# Reading a nanobody interface with a DUF1795 protein

The target is a DUF1795 domain-containing protein from the bacterial family Burkholderiaceae. The site consists mostly of loops, with a mix of charged and nonpolar side chains.

Target sequence: MYRIQEGTLSIPEEWIDKTMNVFVSASTGTEGVSFVVTRESLPWGMRFDEYTANEVQKLAKQMPDYQLIGGEPAEVNGRAAYTHEYRWKNNGMPLHQLLTMVEYGKRVLMLTFTVPGSLSDTQRVQVRQIVESLELNAPN

Starting binder, a 116-residue nanobody: QLQLVESGGGLVQAGGSLRLSCTASGSADQLGWFRQGPGKEREFVAVIMWDGVTTYYVDSVKGRFTISRDNAKNTLYLQMNSLKSEDTAVYYCAAFRSGSEDKDYWGKGTRVTVSS

Here is the predicted structure of the unmutated complex.
């Protein structure tokens, strides 16, 4: 029995859960701004810092016109985290993303804030507030 | 339920090789091997991710052990070369499935004894 916010449904156990939470800004002047939560499995025996380094390299290889802006260790809700900030172009459209990876038991939460063009100082404060508001249940 | 059945354990001299097999009844986010030596806690050995190519190993077995899978046979392998006495353990096939609640699955284990 698989739980969603509105109730439950029967999903075959062998199906892989690729749940995403997608939020788009409805505020005036913020067209194309989004915040997305996804989940990845942390490989057994891999340290979180190894995982985040591998993900940064993968993004750098895969994204068209990728430009690194910054990256640093962080802490979110008492858990190890890593922030990765970069730009790239999606079919010529410039995007600026701030990815926060958060260690959560056998998973890594991927928190992606996206703006068209360039991230403003106001948007930096906004994404920080959203990420810092995270309250996580204990992993089982 | 995911079922995991190991085979291929046995007695081998130090420096020798052995291949373990694990038949899985389905897919999982991670498939791998753990081991428990005499008087020790169970420890991670190797993992292969659901993409079938991403692998990771504990440092003590790197270069000696290789994890692989055969999707057609739904079988996970651990090729163990250059075996040492400290590799003596019960080896467990393991799987991890994510969902509303995360679940671990374990086989019953297969014994590997490395003699000097």
């Amino acid at each position: 029995m698989y739980r969603i916010q509105e109730g439950t449904l029967s999903i075959p156990e062998e199906w892989i859960d690729k749940t995403m939470n997608v939020f788009v800004s409805a505020s005036t002047g913020t067209e194309g701004v989004s915040f997305v939560v996804t989940r990845e499995s942390l490989p057994w025996g891999m340290r979180f810092d190894e995982y985040t380094a591998n993900e940064v390299q993968k993004l750098a290889k895969q994204m068209p016109d990728y430009q690194l802006i910054g990256g640093e260790p962080a802490e979110v809700n008492g858990r190890a985290a890593y922030t990765h900030e970069y730009r790239w172009k999606n079919n010529g459209m410039p995007l600026h993303q701030l990815l926060t990876m958060v260690e959560y038991g056998k998973r890594v939460l991927m928190l992606t804030f996206t703006v068209p063009g360039s991230l403003s100082d106001t948007q930096r404060v906004q994404v920080r507030q959203i990420v810092e508001s995270l309250e996580l249940n204990a992993p089982n | 339920q995911l079922q995991l059945v190991e085979s291929g354990g046995g007695l081998v001299q130090a420096g020798g090789s052995l291949r373990l097999s694990c038949t899985a009844s389905g897919s999982a986010d991670q498939l791998g091997w753990f081991r428990q030596g005499p008087g020790k806690e169970r420890e991670f050995v190797a993992v292969i991710m659901w993409d079938g190519v991403t692998t990771y190993y504990v440092d003590s077995v790197k270069g000696r052990f290789t994890i692989s899978r055969d999707n057609a046979k739904n079988t996970l392998y651990l090729q163990m070369n250059s075996l040492k006495s400290e590799d003596t353990a019960v080896y467990y096939c393991a799987a991890f499935r994510s969902g509303s609640e995360d679940k671990d699955y374990w086989g019953k284990g297969t014994r590997v004894t490395v003699s000097s």

Every structure and binding outcome here is a computer prediction, with nothing measured. Each candidate is compared with the parent, the best design so far. Numbering is sequential along each chain and follows no antibody scheme. Residues belong to the binder unless marked as the target's.

## 1. S27T+V47Y

Problem: S27 hydrogen-bonds to the backbone of target E14, and V47 rests against target W44. How does S27T+V47Y fare?

Solution: It scores far below the parent, with no reliable binding pose. Tyrosine may crowd the target's tryptophan, though this pair cannot separate the two effects.

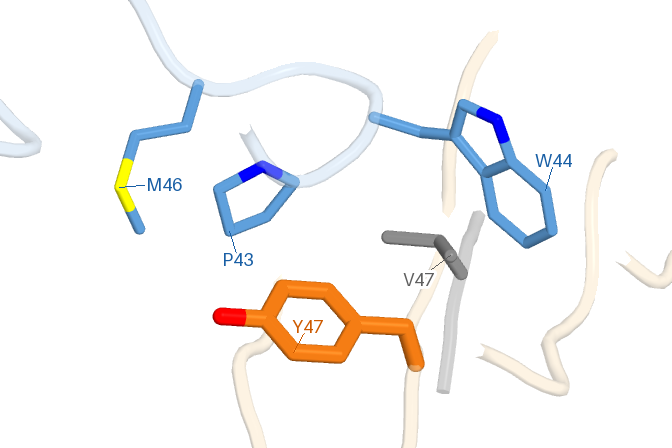
V47Y beside target P43, W44 and M46, with the old side chain gray, the new one orange and target residues blue. These views use one predicted model apiece and draw its polar contacts as dashes; the text follows the consensus of the predictions, so the two can differ.

## 2. V47W

Problem: What does V47W do to the valine's contact with target W44?

Solution: The candidate scores below the parent and cannot be placed confidently. Aromatic rings can stack, but this spot probably lacks room for a second tryptophan.

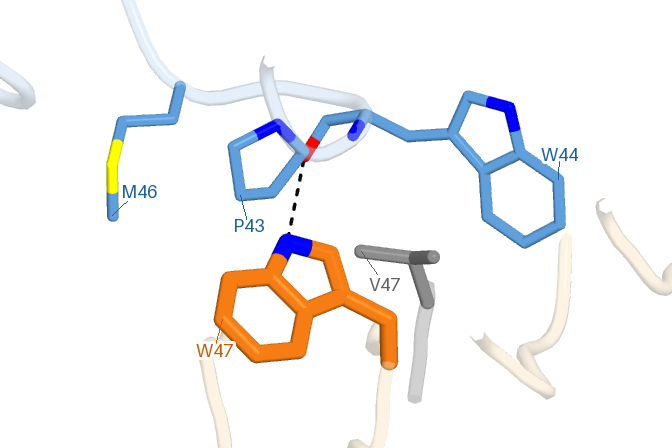
V47W with target P43, W44 and M46.

## 3. V47F+Y105N

Problem: V47 meets target W44, while Y105 grazes target E13. What follows from V47F+Y105N?

Solution: This pair scores far below the parent, and its pose is uncertain. Bulk at position 47 is again a suspect, although Y105N may contribute.

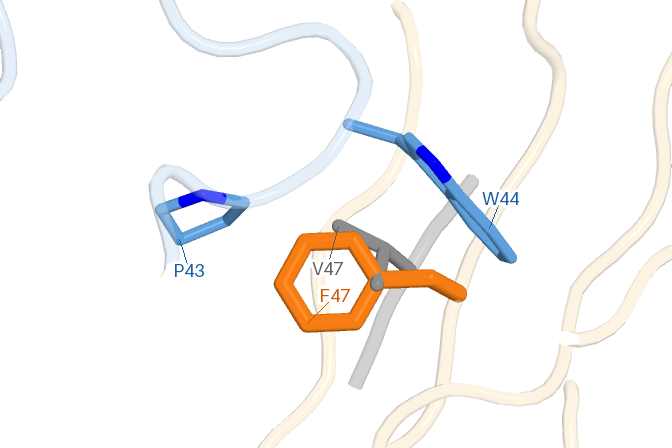
V47F near target P43 and W44.

## 4. S100P

Problem: S100 hydrogen-bonds to the backbone of target R3. What happens when S100P removes its hydroxyl?

Solution: The candidate scores above the parent and replaces it. P100 only brushes target M1, but Y105 gains a hydrogen bond to target E13. Proline restricts the backbone and may hold this loop in a useful shape.

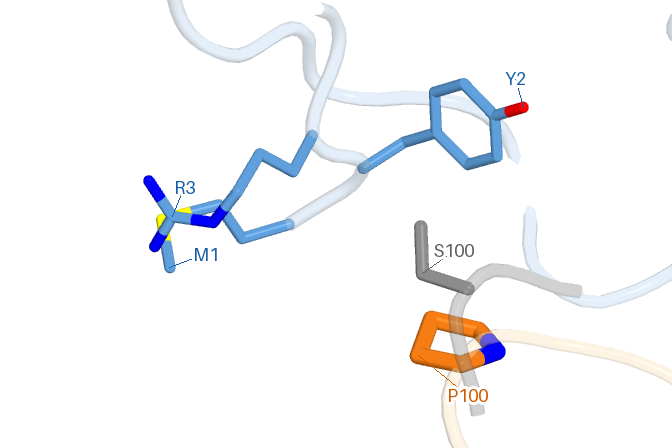
S100P with target M1, Y2 and R3.

## 5. D102N+D104R

Problem: D102 and D104 form salt bridges with target R107 and K106, respectively. How does D102N+D104R compare?

Solution: It scores far below the parent, and no dependable pose emerges. Neutralizing one negative charge and reversing the other probably spoils the match with this positive patch.

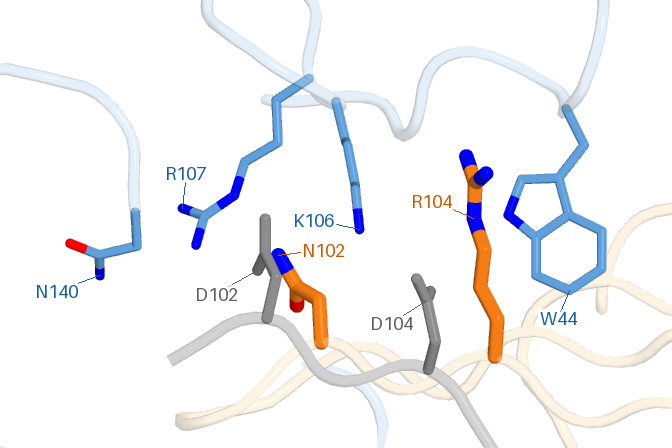
D102N+D104R with target W44, K106, R107 and N140.

## 6. G32H

Problem: G32 makes only faint contact with target W44. What comes of adding a side chain with G32H?

Solution: The result scores far below the parent and lacks a trustworthy pose. Glycine likely leaves space that the target's tryptophan needs.

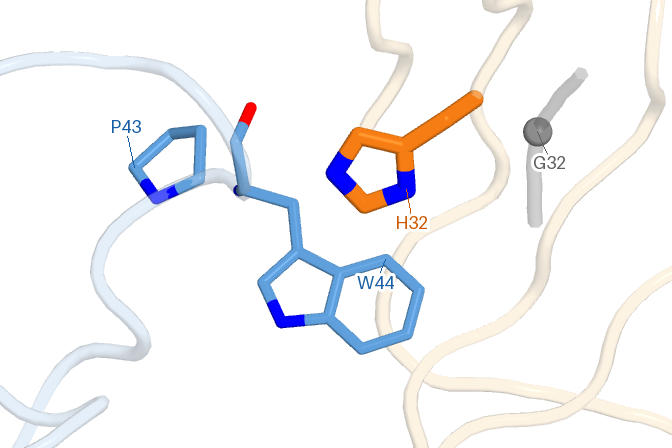
G32H beside target P43 and W44.

## 7. L31T+S98G

Problem: L31 lightly touches target W44, as S98 does target R107. What is the effect of L31T+S98G?

Solution: The candidate scores about level with the parent, which stays. Both contacts remain faint, and G98 also grazes target D17. R97 gains a hydrogen bond to the backbone of target E13 while Y105 loses its bond to that residue, perhaps an even trade.

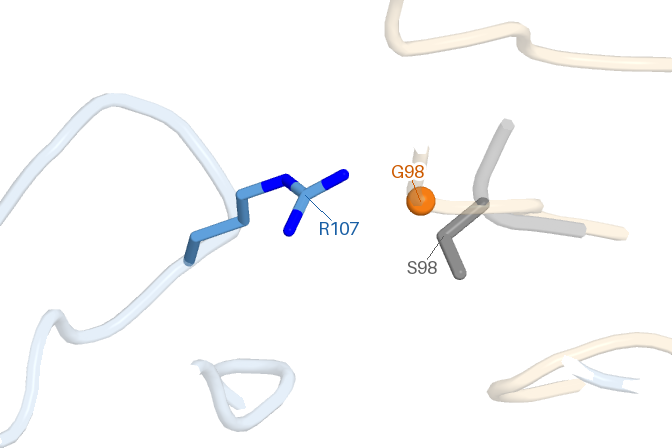
S98G near target R107.

## 8. R97W

Problem: R97 lies against target E13 and E14, forming a salt bridge with the former. Where does R97W land?

Solution: It scores below the parent. W97 hardly reaches target E13, and new contacts from W50 to target K18 and S98 to target R107 apparently cannot compensate. A positive charge seems better suited to these glutamates.

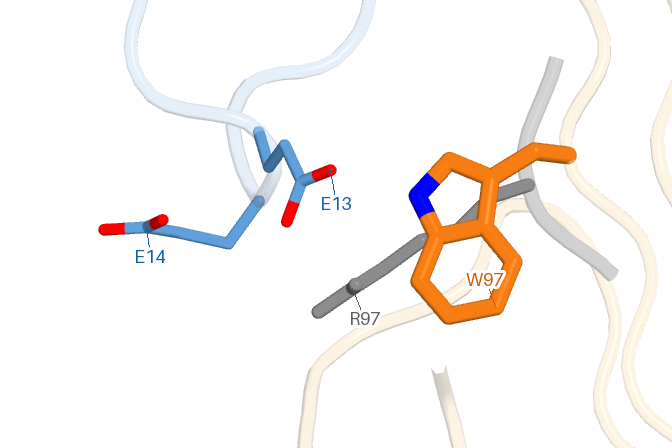
R97W with target E13 and E14.

## 9. D29E+D104E

Problem: In the current parent, D29 rests on target I16 and D104 pairs with target K106. What if D29E+D104E lengthens both acids?

Solution: Scoring above the parent, this candidate is carried forward. Both contacts persist, while E29 adds a hydrogen bond to target S41 and E104 reaches target W44. K103 also gains a salt bridge with target E13. Extra reach with unchanged charge plausibly helps, though neither substitution is tested alone.

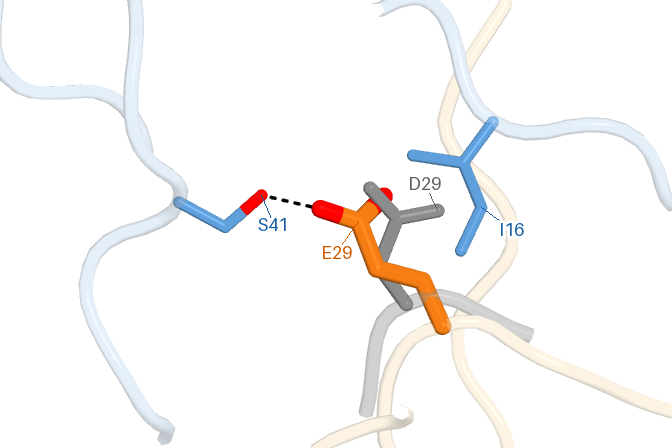
D29E with target I16 and S41.

## 10. Y56I+A95M

Problem: Y56 now contacts target G45, M46 and E50, hydrogen-bonding to the last, and A95 skims target W44. What does Y56I+A95M change?

Solution: The candidate roughly ties with the parent and is not kept. I56 touches target P43, G45 and M46, M95 stays marginal, and P100 gains contact with target Y2. New packing may offset the lost hydrogen bond.

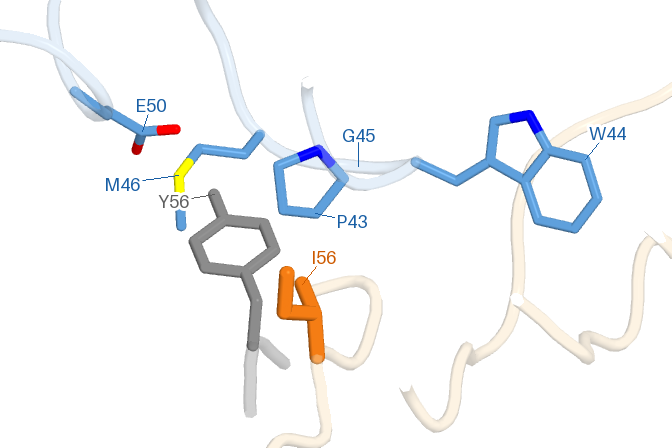
Y56I with target P43, W44, G45, M46 and E50.

## 11. R97A+E104I

Problem: R97 forms a salt bridge with target E13 and touches target E14; E104 does likewise with target K106 and W44. How does R97A+E104I score?

Solution: Far below the parent. A97 has no consistent contact, and I104 keeps only target W44. Losing both salt bridges is the likely cause.

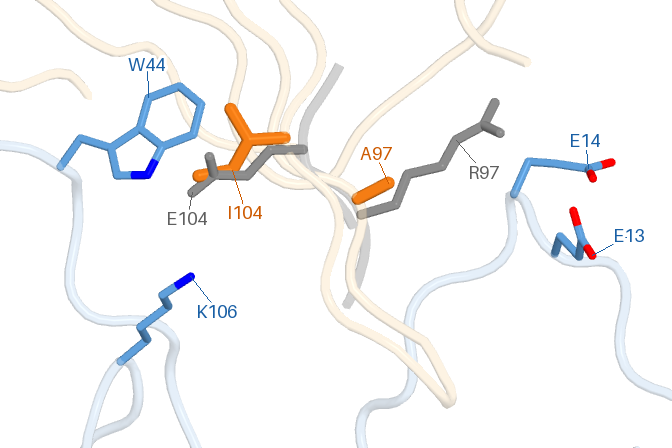
R97A+E104I with target E13, E14, W44 and K106.

## 12. W50Y+F96L

Problem: W50 sits against target I16 and K18, and F96 against target W44 and K106. What happens when W50Y+F96L shrinks both?

Solution: The pair scores above the parent and takes its place. Y50 makes no lasting contact and Q30 stops packing against target W44, but L96 keeps both partners. The S98 backbone gains hydrogen bonds to target R107 and the backbone of target D17, and P100 meets target Y2. Less bulk may let that loop settle, though either substitution could be responsible.

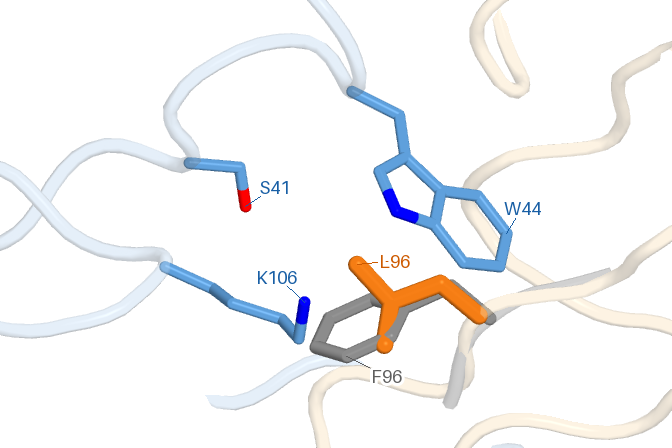
F96L with target S41, W44 and K106.

## 13. Q30L+E104Y

Problem: Q30 hydrogen-bonds to the backbone of target L42 and W44 and touches target P43. E104 contacts target W44 and pairs with target K106. What does Q30L+E104Y do?

Solution: It scores far below the parent. Both new side chains lie against target W44, but their predecessors' polar bonds disappear, as do the S98 hydrogen bonds and L96's contact with target K106. Nonpolar packing seems a poor replacement here.

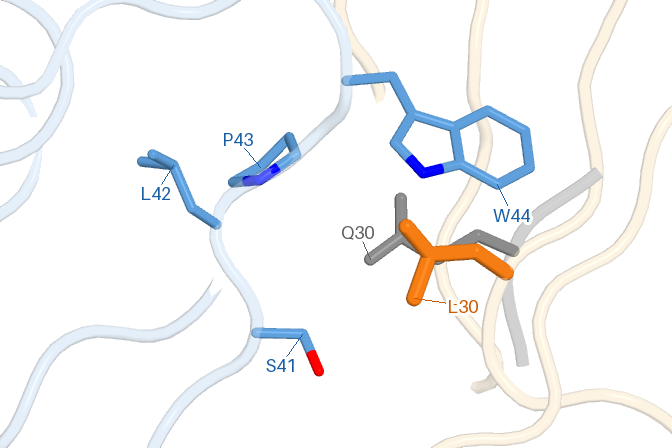
Q30L with target S41, L42, P43 and W44.

## 14. E29D+K103Y

Problem: E29 touches target I16 and hydrogen-bonds to target S41, while K103 forms a salt bridge with target E13. How does E29D+K103Y fare?

Solution: This candidate scores below the parent. D29 keeps both contacts, whereas Y103 touches target E13 without a salt bridge, and S98 loses its bond to target R107. That points toward K103Y without isolating it.

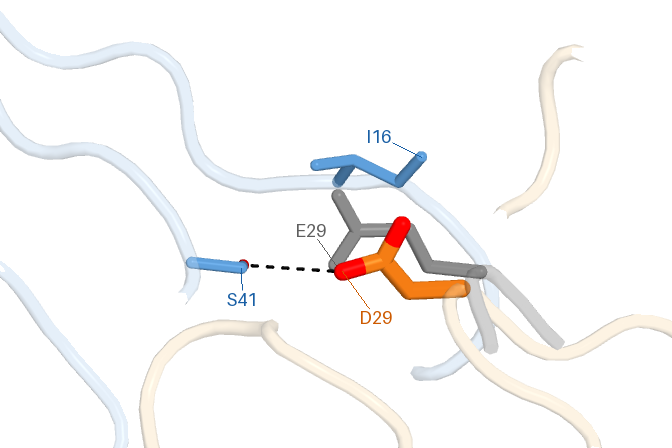
E29D with target I16 and S41.

## 15. Q30Y+E104Y

Problem: Q30 bonds to the backbone of target L42 and W44, and E104 pairs with target K106. What if Q30Y+E104Y puts tyrosine at both positions?

Solution: The pair scores far below the parent, with no convincing pose. Tyrosine probably cannot reproduce glutamine's bonding geometry, and it lacks glutamate's charge.

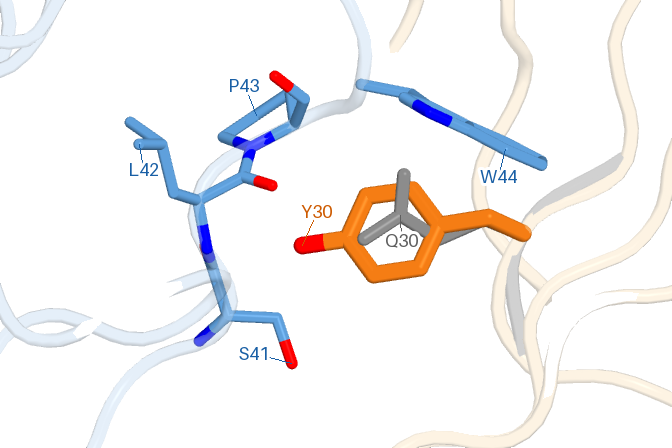
Q30Y, laid onto the parent's pose, with target S41, L42, P43 and W44.

## 16. V47Y

Problem: V47 still rests against target W44. What does V47Y do by itself?

Solution: Alone, it scores far below the parent. Y47 contacts target P43 instead, and M49 loses that contact. Q30 regains packing against target W44 but loses its bond to target L42, as E29 does to target S41. The ring likely displaces the target loop, consistent with every aromatic tried here.

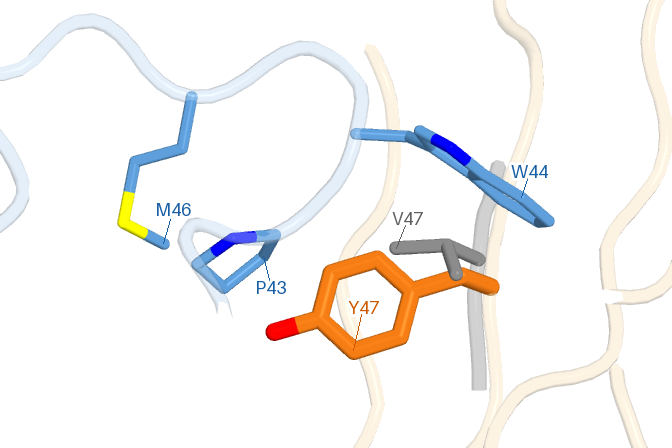
V47Y with target P43, W44 and M46.

## What this target wants

The best design is candidate 12, which carries D29E+W50Y+F96L+S100P+D104E. It scores far above the start, and its interface is confidently predicted.

Final sequence: QLQLVESGGGLVQAGGSLRLSCTASGSAEQLGWFRQGPGKEREFVAVIMYDGVTTYYVDSVKGRFTISRDNAKNTLYLQMNSLKSEDTAVYYCAALRSGPEDKEYWGKGTRVTVSS

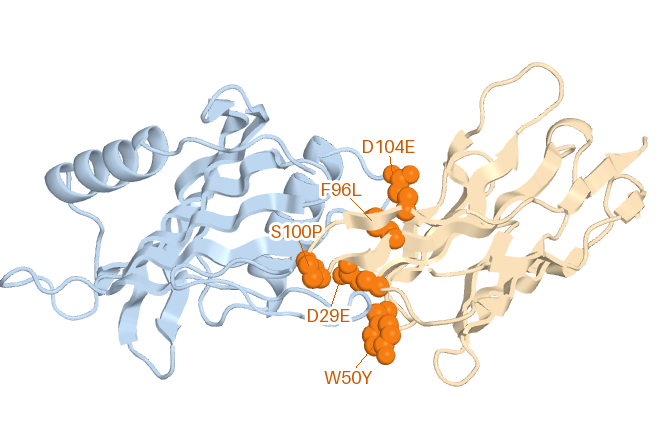
The final complex, with the target pale blue, the binder pale orange and side chains that differ from the start as orange spheres.

The predictions favor a largely nonpolar cradle for target W44, built from binder F34, F44, V47, A94, L96 and W106. It appears to need room, so keep valine at 47 and glycine at 32. Nearby, they favor glutamine at 30 for bonding to the target's backbone.

Around that cradle, the predictions favor matched charges: positive R97 and K103 facing target E13, and negative D102 and E104 facing target R107 and K106. Proline suits position 100, while position 56 appears to accept tyrosine or isoleucine. D29E+D104E and W50Y+F96L are supported only as pairs.

For predicted binding, avoid aromatics at 47, bulk at 32, and substitutions that give up the salt bridges or Q30's hydrogen bonds.